The starting design is an antibody Fv set against the photolyase/cryptochrome alpha/beta domain of the (6-4) DNA photolyase from Arabidopsis thaliana. It sits across several strands of the target and the helices and loops beside them. All structures and binding effects described here are computed predictions, not measurements.

Target sequence: SGSLIWFRKGLRVHDNPALEYASKGSEFMYPVFVIDPHYMESDPSAFSPGSSRAGVNRIRFLLESLKDLDSSLKKLGSRLLVFKGEPGEVLVRCLQEWKVKRLCFEYDTDPYYQALDVKVKDYASSTGVEVFSPVSHTL

Starting design: VH: EVQLVESGAEVKKPGSSVKVSCKASGYTFTSYFMHWVRQAPGQGLEWMGGIIPVDGNTYYAQKFQGRVTITADESTSTAYMELSSLRSEDTAVYYCARSRPGIGFIFDVWGQGTTVTVSS VL: QSALTQPASVSGSLGQSVTISCTGTSSDEFIIQYFSWYQQHPGKAPNLMIYEDDRSSGVSNRFSGSKSGNTASLTISGLQAEDEADYYCSSADSPFTFVFGGGTKLTVL

Binder residues carry H: for the heavy chain or L: for the light chain, and target residues have no prefix. Numbering runs sequentially along each chain and follows no antibody scheme.

CDR-L1 lies along a target strand, with backbone hydrogen bonds from L:E29 to K84 and from L:I31 to V82, while L:F30 rests on L81 and F83. L:Y34 hydrogen-bonds to D70, L:D54 forms a salt bridge with K74, and CDR-L3 covers W98. On the heavy side, H:F33, H:I52, H:V54 and H:P101 gather around F28. Each variant is made from, and compared with, the best design so far, called the incumbent.

What does H:G102F do in CDR-H3?

Result: Computed binding probably goes down, and the starting design stays. The glycine only grazes Y30, and the phenylalanine variant cannot be placed reliably. A large ring may crowd the loop or restrict its backbone, though no contacts confirm this.

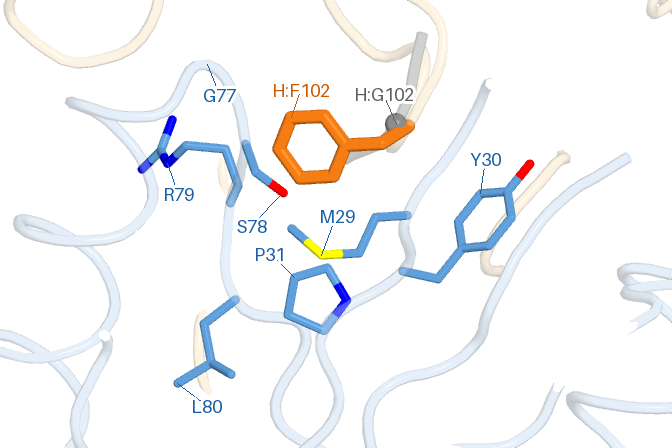
H:G102F is shown near M29, Y30 and G77 to L80, with the old side chain gray, the new one orange and target residues blue. In every panel, a dashed line is a polar contact in that particular model; the text goes by what most predictions agree on, which may be fewer bonds.

How do H:I103G, L:E29F and L:I32Y fare together?

Result: They probably send computed binding down and are not kept. In the incumbent, H:I103 lies against R79 and L81, L:E29 pairs its charge with R93, and L:I32 touches V82. The variant has no dependable pose, so the effects of these swaps cannot be separated.

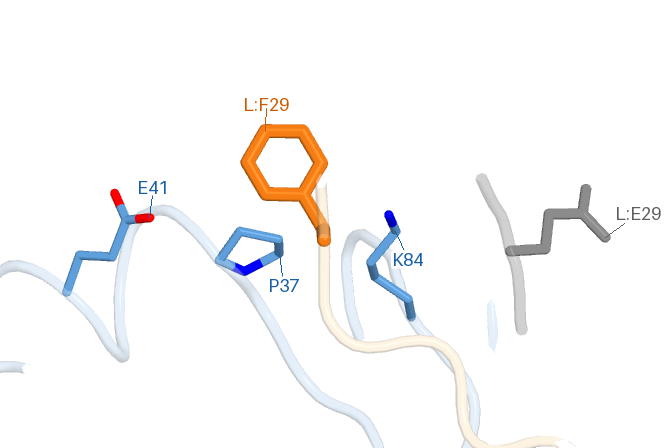
L:E29F is shown with P37, E41 and K84, the old binder overlaid on the new pose.

What follows from H:Y59K, H:P101Y and H:I103Y?

Result: Computed binding stays about level, and the incumbent holds. H:Y101 leaves F28 for G77 and S78, while H:Y103 rests on Y30 and L81, and both tyrosines hydrogen-bond to the target backbone. In CDR-H2, H:K59 meets E97. Meanwhile L:F96 loses Y30 and W98, so gains and losses may cancel.

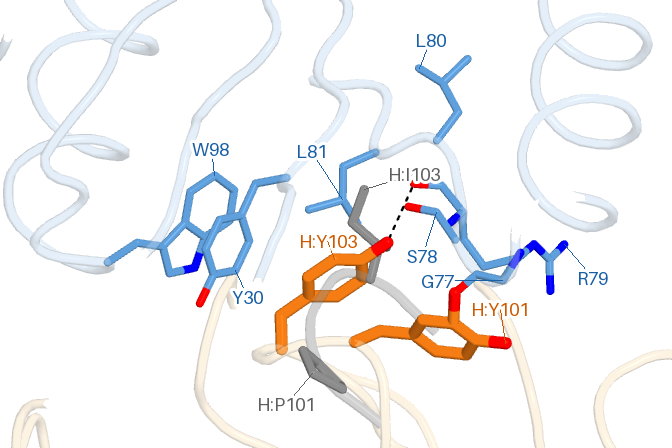
H:I103Y and H:P101Y are shown with Y30, G77 to L81 and W98, the old binder overlaid on the new pose.

What happens with H:Y59S, L:E29V and L:D54S?

Result: Computed binding goes down, so the swaps are dropped. H:Y59 has little contact to lose, but the two light-chain swaps remove the acidic partners of R93 and K74. Losing the K74 pairing may contribute, although the new pose is too uncertain to tell.

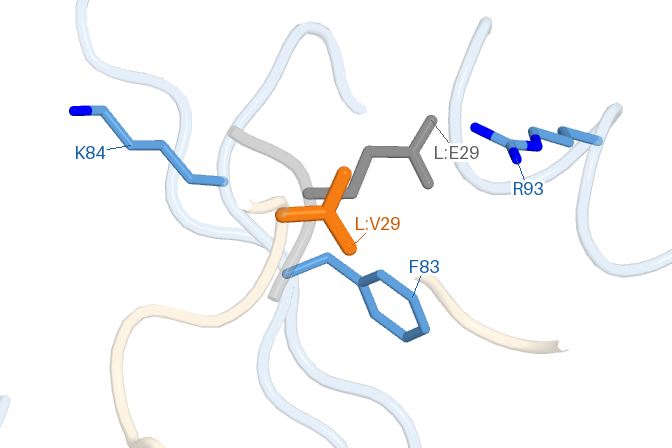
L:E29V is shown beside F83, K84 and R93.

What is the effect of H:N57D alone, in CDR-H2?

Result: This swap takes computed binding down, and the asparagine stays. H:N57 only brushes K99. An acid might seem a good neighbour for that lysine, yet the variant finds no reliable placement, and the contacts do not explain the loss.

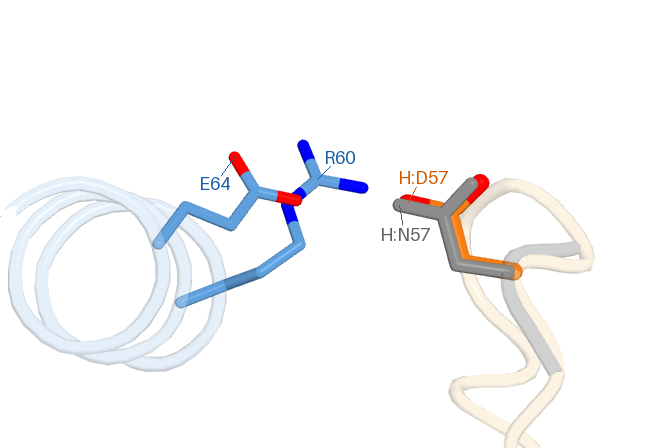
H:N57D is shown with R60 and E64, the old binder overlaid on the new pose.

How does the design respond to H:I103E, L:D28W and L:F96V?

Result: Computed binding is about unchanged, and nothing carries forward. H:E103 keeps R79 but loses L81, L:W28 finds no lasting partner, and L:V96 trades Y30 for E97 while holding W98. In CDR-L1, L:F30 gains V90 and R93, but L:I31 loses its backbone bond to V82. L:E29 gives up its salt bridge and sits near the like-charged E89.

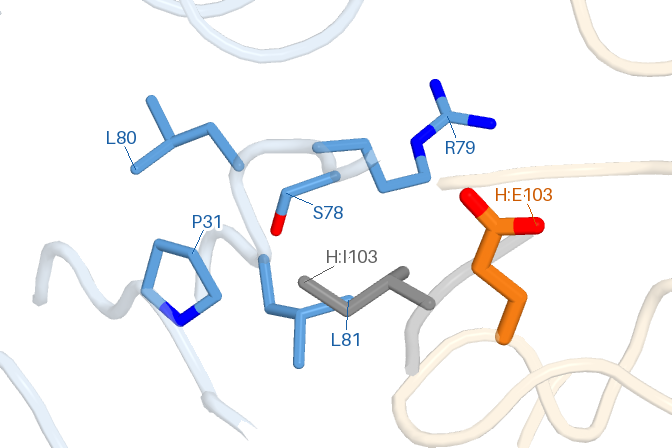
H:I103E is shown with P31 and S78 to L81.

What does H:I103L do by itself?

Result: Computed binding goes down, leaving the incumbent in place. Isoleucine contacts R79 and L81, whereas the leucine variant has no trustworthy pose. The two side chains match in size but branch differently, so shape or backbone preference may matter more here than hydrophobicity.

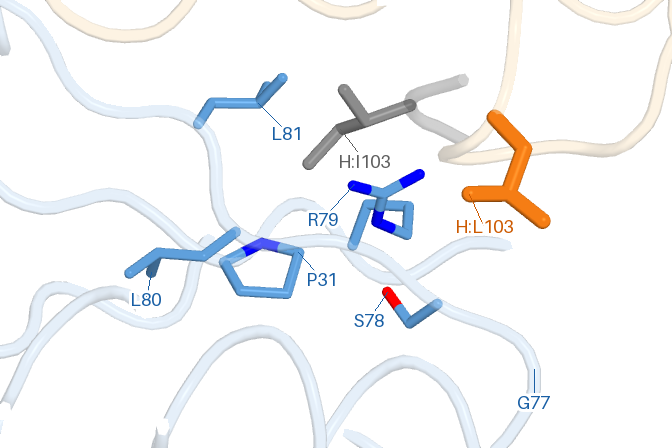
H:I103L is shown with P31 and G77 to L81.

What comes of H:G102S and H:G104Q in CDR-H3?

Result: The pair moves computed binding down and is set aside. H:G102 scarcely reaches Y30, H:G104 has no stable contact, and the variant's placement is unclear. Replacing both glycines around H:I103 may cost the loop flexibility that it needs.

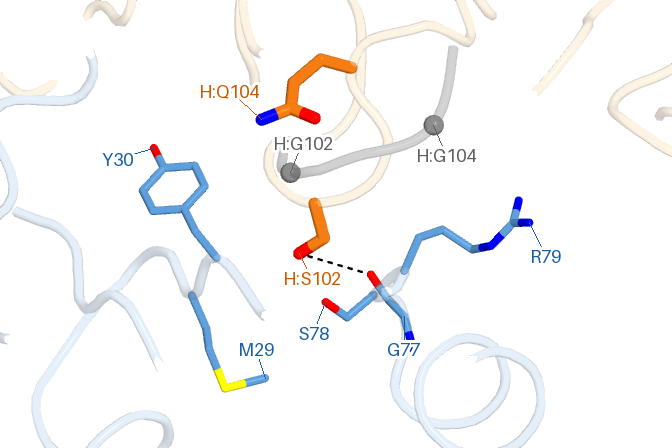
H:G102S and H:G104Q are shown with M29, Y30 and G77 to R79.

What does L:E29F do by itself?

Result: Computed binding goes up sharply, and this variant becomes the incumbent. The glutamate lies against F83 and forms a salt bridge with R93. Phenylalanine gives up the charge pairing, keeps both neighbours and adds V90. The site, between a strand and a helix, appears to suit a ring that can cover nonpolar surface and lie along the arginine. The earlier probable loss with this swap therefore seems to depend on its companions, H:I103G and L:I32Y.

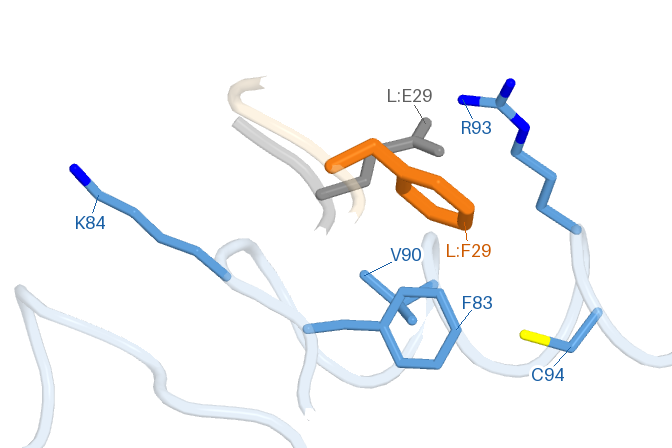
L:E29F is shown among F83, K84, V90, R93 and C94.

How do H:F33L and H:I103Y fare?

Result: Computed binding goes far down, and neither swap is kept. In the incumbent, H:F33 of CDR-H1 meets F28, and H:I103 now lies against S78 and R79. No reliable pose emerges for the variant. Since H:I103Y is tolerated in an earlier combination, the lost ring-to-ring contact with F28 is a plausible cause, but it is not isolated.

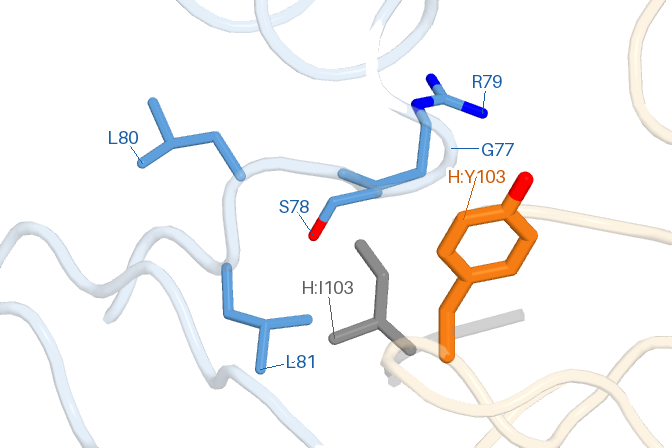
H:I103Y is shown beside G77 to L81.

What happens with H:S99N, H:G102S and H:I103G, all in CDR-H3?

Result: Computed binding holds roughly steady, so the incumbent remains. H:S102 touches M29 and bonds backbone to backbone with S78, H:G103 makes the same kind of bond with G77, and H:N99 has no regular partner. These new bonds may be offset elsewhere, as H:I52 and H:V54 lose F28 and L:F29 loses F83.

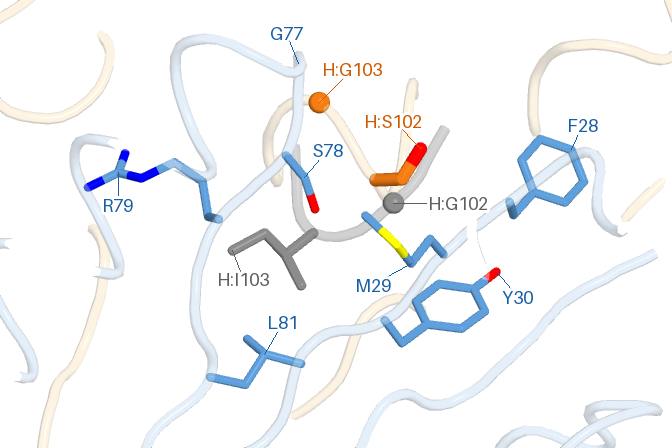
H:G102S and H:I103G are shown with F28 to Y30, G77 to R79 and L81.

What follows from H:D55Q, H:I103W and L:F29Q?

Result: Computed binding goes down steeply, and the variant is discarded. Glutamine removes the ring lying among F83, V90 and R93, tryptophan adds bulk where H:I103 meets S78 and R79, and H:D55 has only a glancing contact with S1 to lose. Removal of the L:F29 ring is a likely contributor, but the pose is uncertain and the other swaps may share the cost.

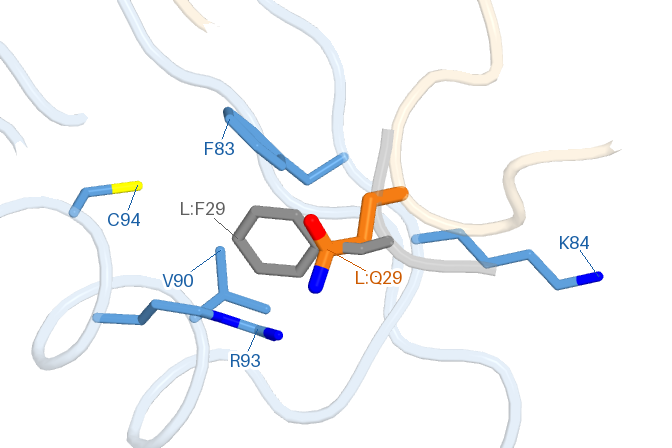
L:F29Q is shown among F83, K84, V90, R93 and C94.

What comes of H:G102S, H:I103G and L:A92G?

Result: Computed binding goes up, and all three swaps enter the incumbent. H:S102 hydrogen-bonds to the backbone of M29, which the glycine only skims, while H:G103 keeps just a faint touch on R79. L:Y34 gains packing against D70, and L:Y51 against R79. Position L:92, in CDR-L3, has no steady target contact before or after, so any effect is presumably indirect. The same heavy-chain pair is neutral with H:S99N in place of L:A92G, which suggests that its value depends on its surroundings.

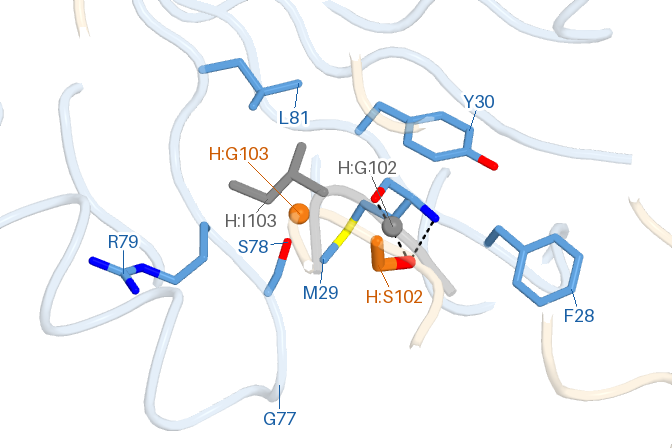
H:G102S and H:I103G are shown near F28 to Y30, G77 to R79 and L81.

What is the effect of H:S99N alone?

Result: There is little change in computed binding, and the incumbent stands. Neither serine nor asparagine steadily engages the target. Elsewhere, H:S102 gains hydrogen bonds with S78 and R79, and H:Y59 reaches K99. Against that, H:I52 and H:V54 leave F28 and L:Y34 loses its packing against D70, apparently an even trade.

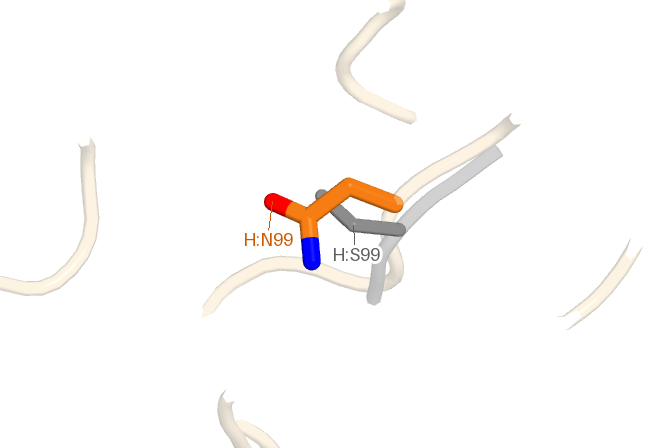
H:S99N is shown with no target residue close enough to draw.

How do H:G104Q and H:I106P fare in CDR-H3?

Result: Computed binding stays about the same, and the pair is not adopted. H:Q104 reaches L81, where glycine has no lasting contact, while H:P106, like the isoleucine, has no steady partner. H:F105 shifts from L81 to S78 and R79, and L:Y51 loses its packing against R79, so contacts seem mostly to change hands.

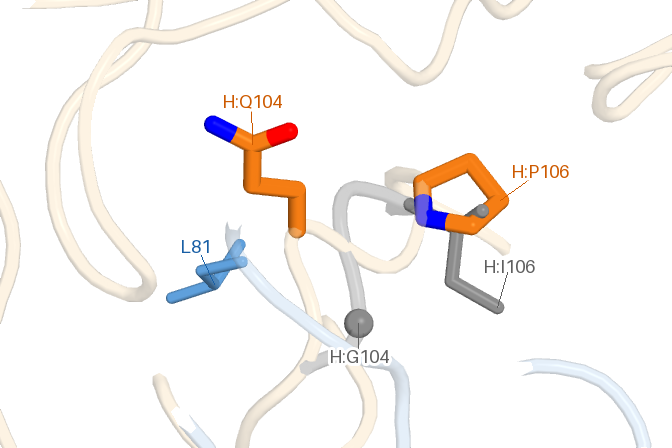
H:G104Q and H:I106P are shown with L81.

What do H:S99N and H:G104Q do together?

Result: They bring computed binding up, and both are kept. H:Q104 now hydrogen-bonds to the backbone of G77, and H:S102 gains a bond to S78, although H:I52 loses F28 and L:Y51 its packing against R79. H:N99 still has no stable contact. Because H:S99N alone is neutral, the glutamine appears to make the difference in this setting. It brings no gain in its other combinations, so it may need the loop shape that its neighbours here provide.

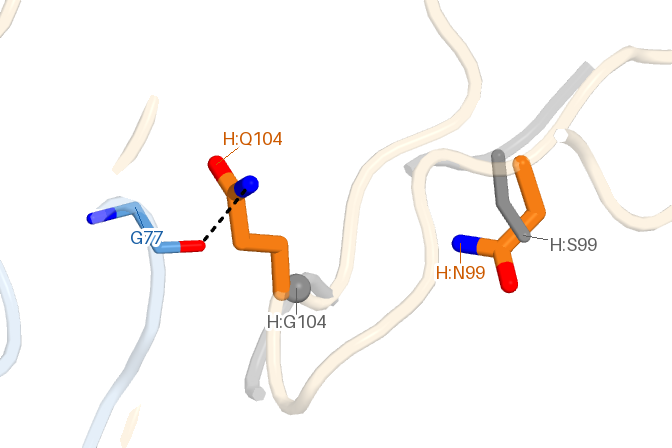
H:G104Q and H:S99N are shown with G77.

This variant is the overall best, with computed binding far above the start and a confidently predicted interface. It carries H:S99N, H:G102S, H:I103G, H:G104Q, L:E29F and L:A92G.

Final design: VH: EVQLVESGAEVKKPGSSVKVSCKASGYTFTSYFMHWVRQAPGQGLEWMGGIIPVDGNTYYAQKFQGRVTITADESTSTAYMELSSLRSEDTAVYYCARNRPSGQFIFDVWGQGTTVTVSS VL: QSALTQPASVSGSLGQSVTISCTGTSSDFFIIQYFSWYQQHPGKAPNLMIYEDDRSSGVSNRFSGSKSGNTASLTISGLQAEDEADYYCSSGDSPFTFVFGGGTKLTVL

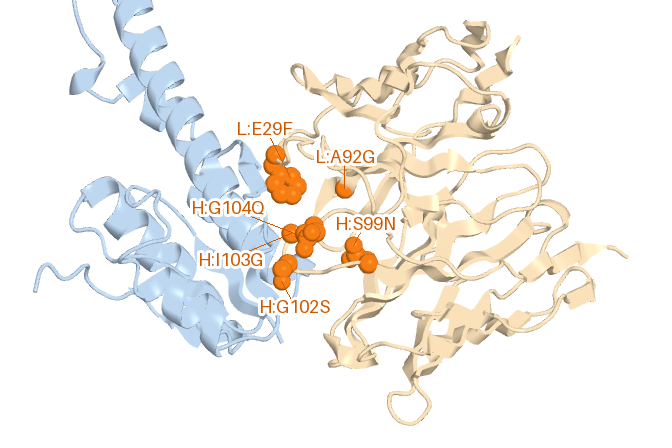
The whole final complex is shown with the target pale blue, the binder pale orange and the side chains that differ from the start as orange spheres.

The predictions most clearly favor an aromatic ring at L:29, where phenylalanine covers F83, V90 and R93 and outperforms a salt-bridging glutamate. Around it, the favored design keeps CDR-L1 bonded to the backbone of V82 and K84, L:Y34 bonded to D70 and L80, and an acid at L:54 facing K74. Nonpolar side chains cover the other patches: L:P95 and L:F96 at Y30 and W98, H:F105 at L81, and H:F33, H:V54 and H:P101 at F28. None of these supporting positions is tested by a single swap.

In CDR-H3, the predictions favor polar residues that reach the target backbone, with serine at H:102 and glutamine at H:104 on either side of a glycine. That arrangement is best treated as a set with H:N99 and L:G92. They disfavor leucine at H:103, aspartate at H:57 and probably phenylalanine at H:102. Combinations that remove the ring at H:33 or L:29, or replace both glycines around H:I103, also lower predicted binding. New contacts seem worth judging against what the rest of the interface gives up to make them.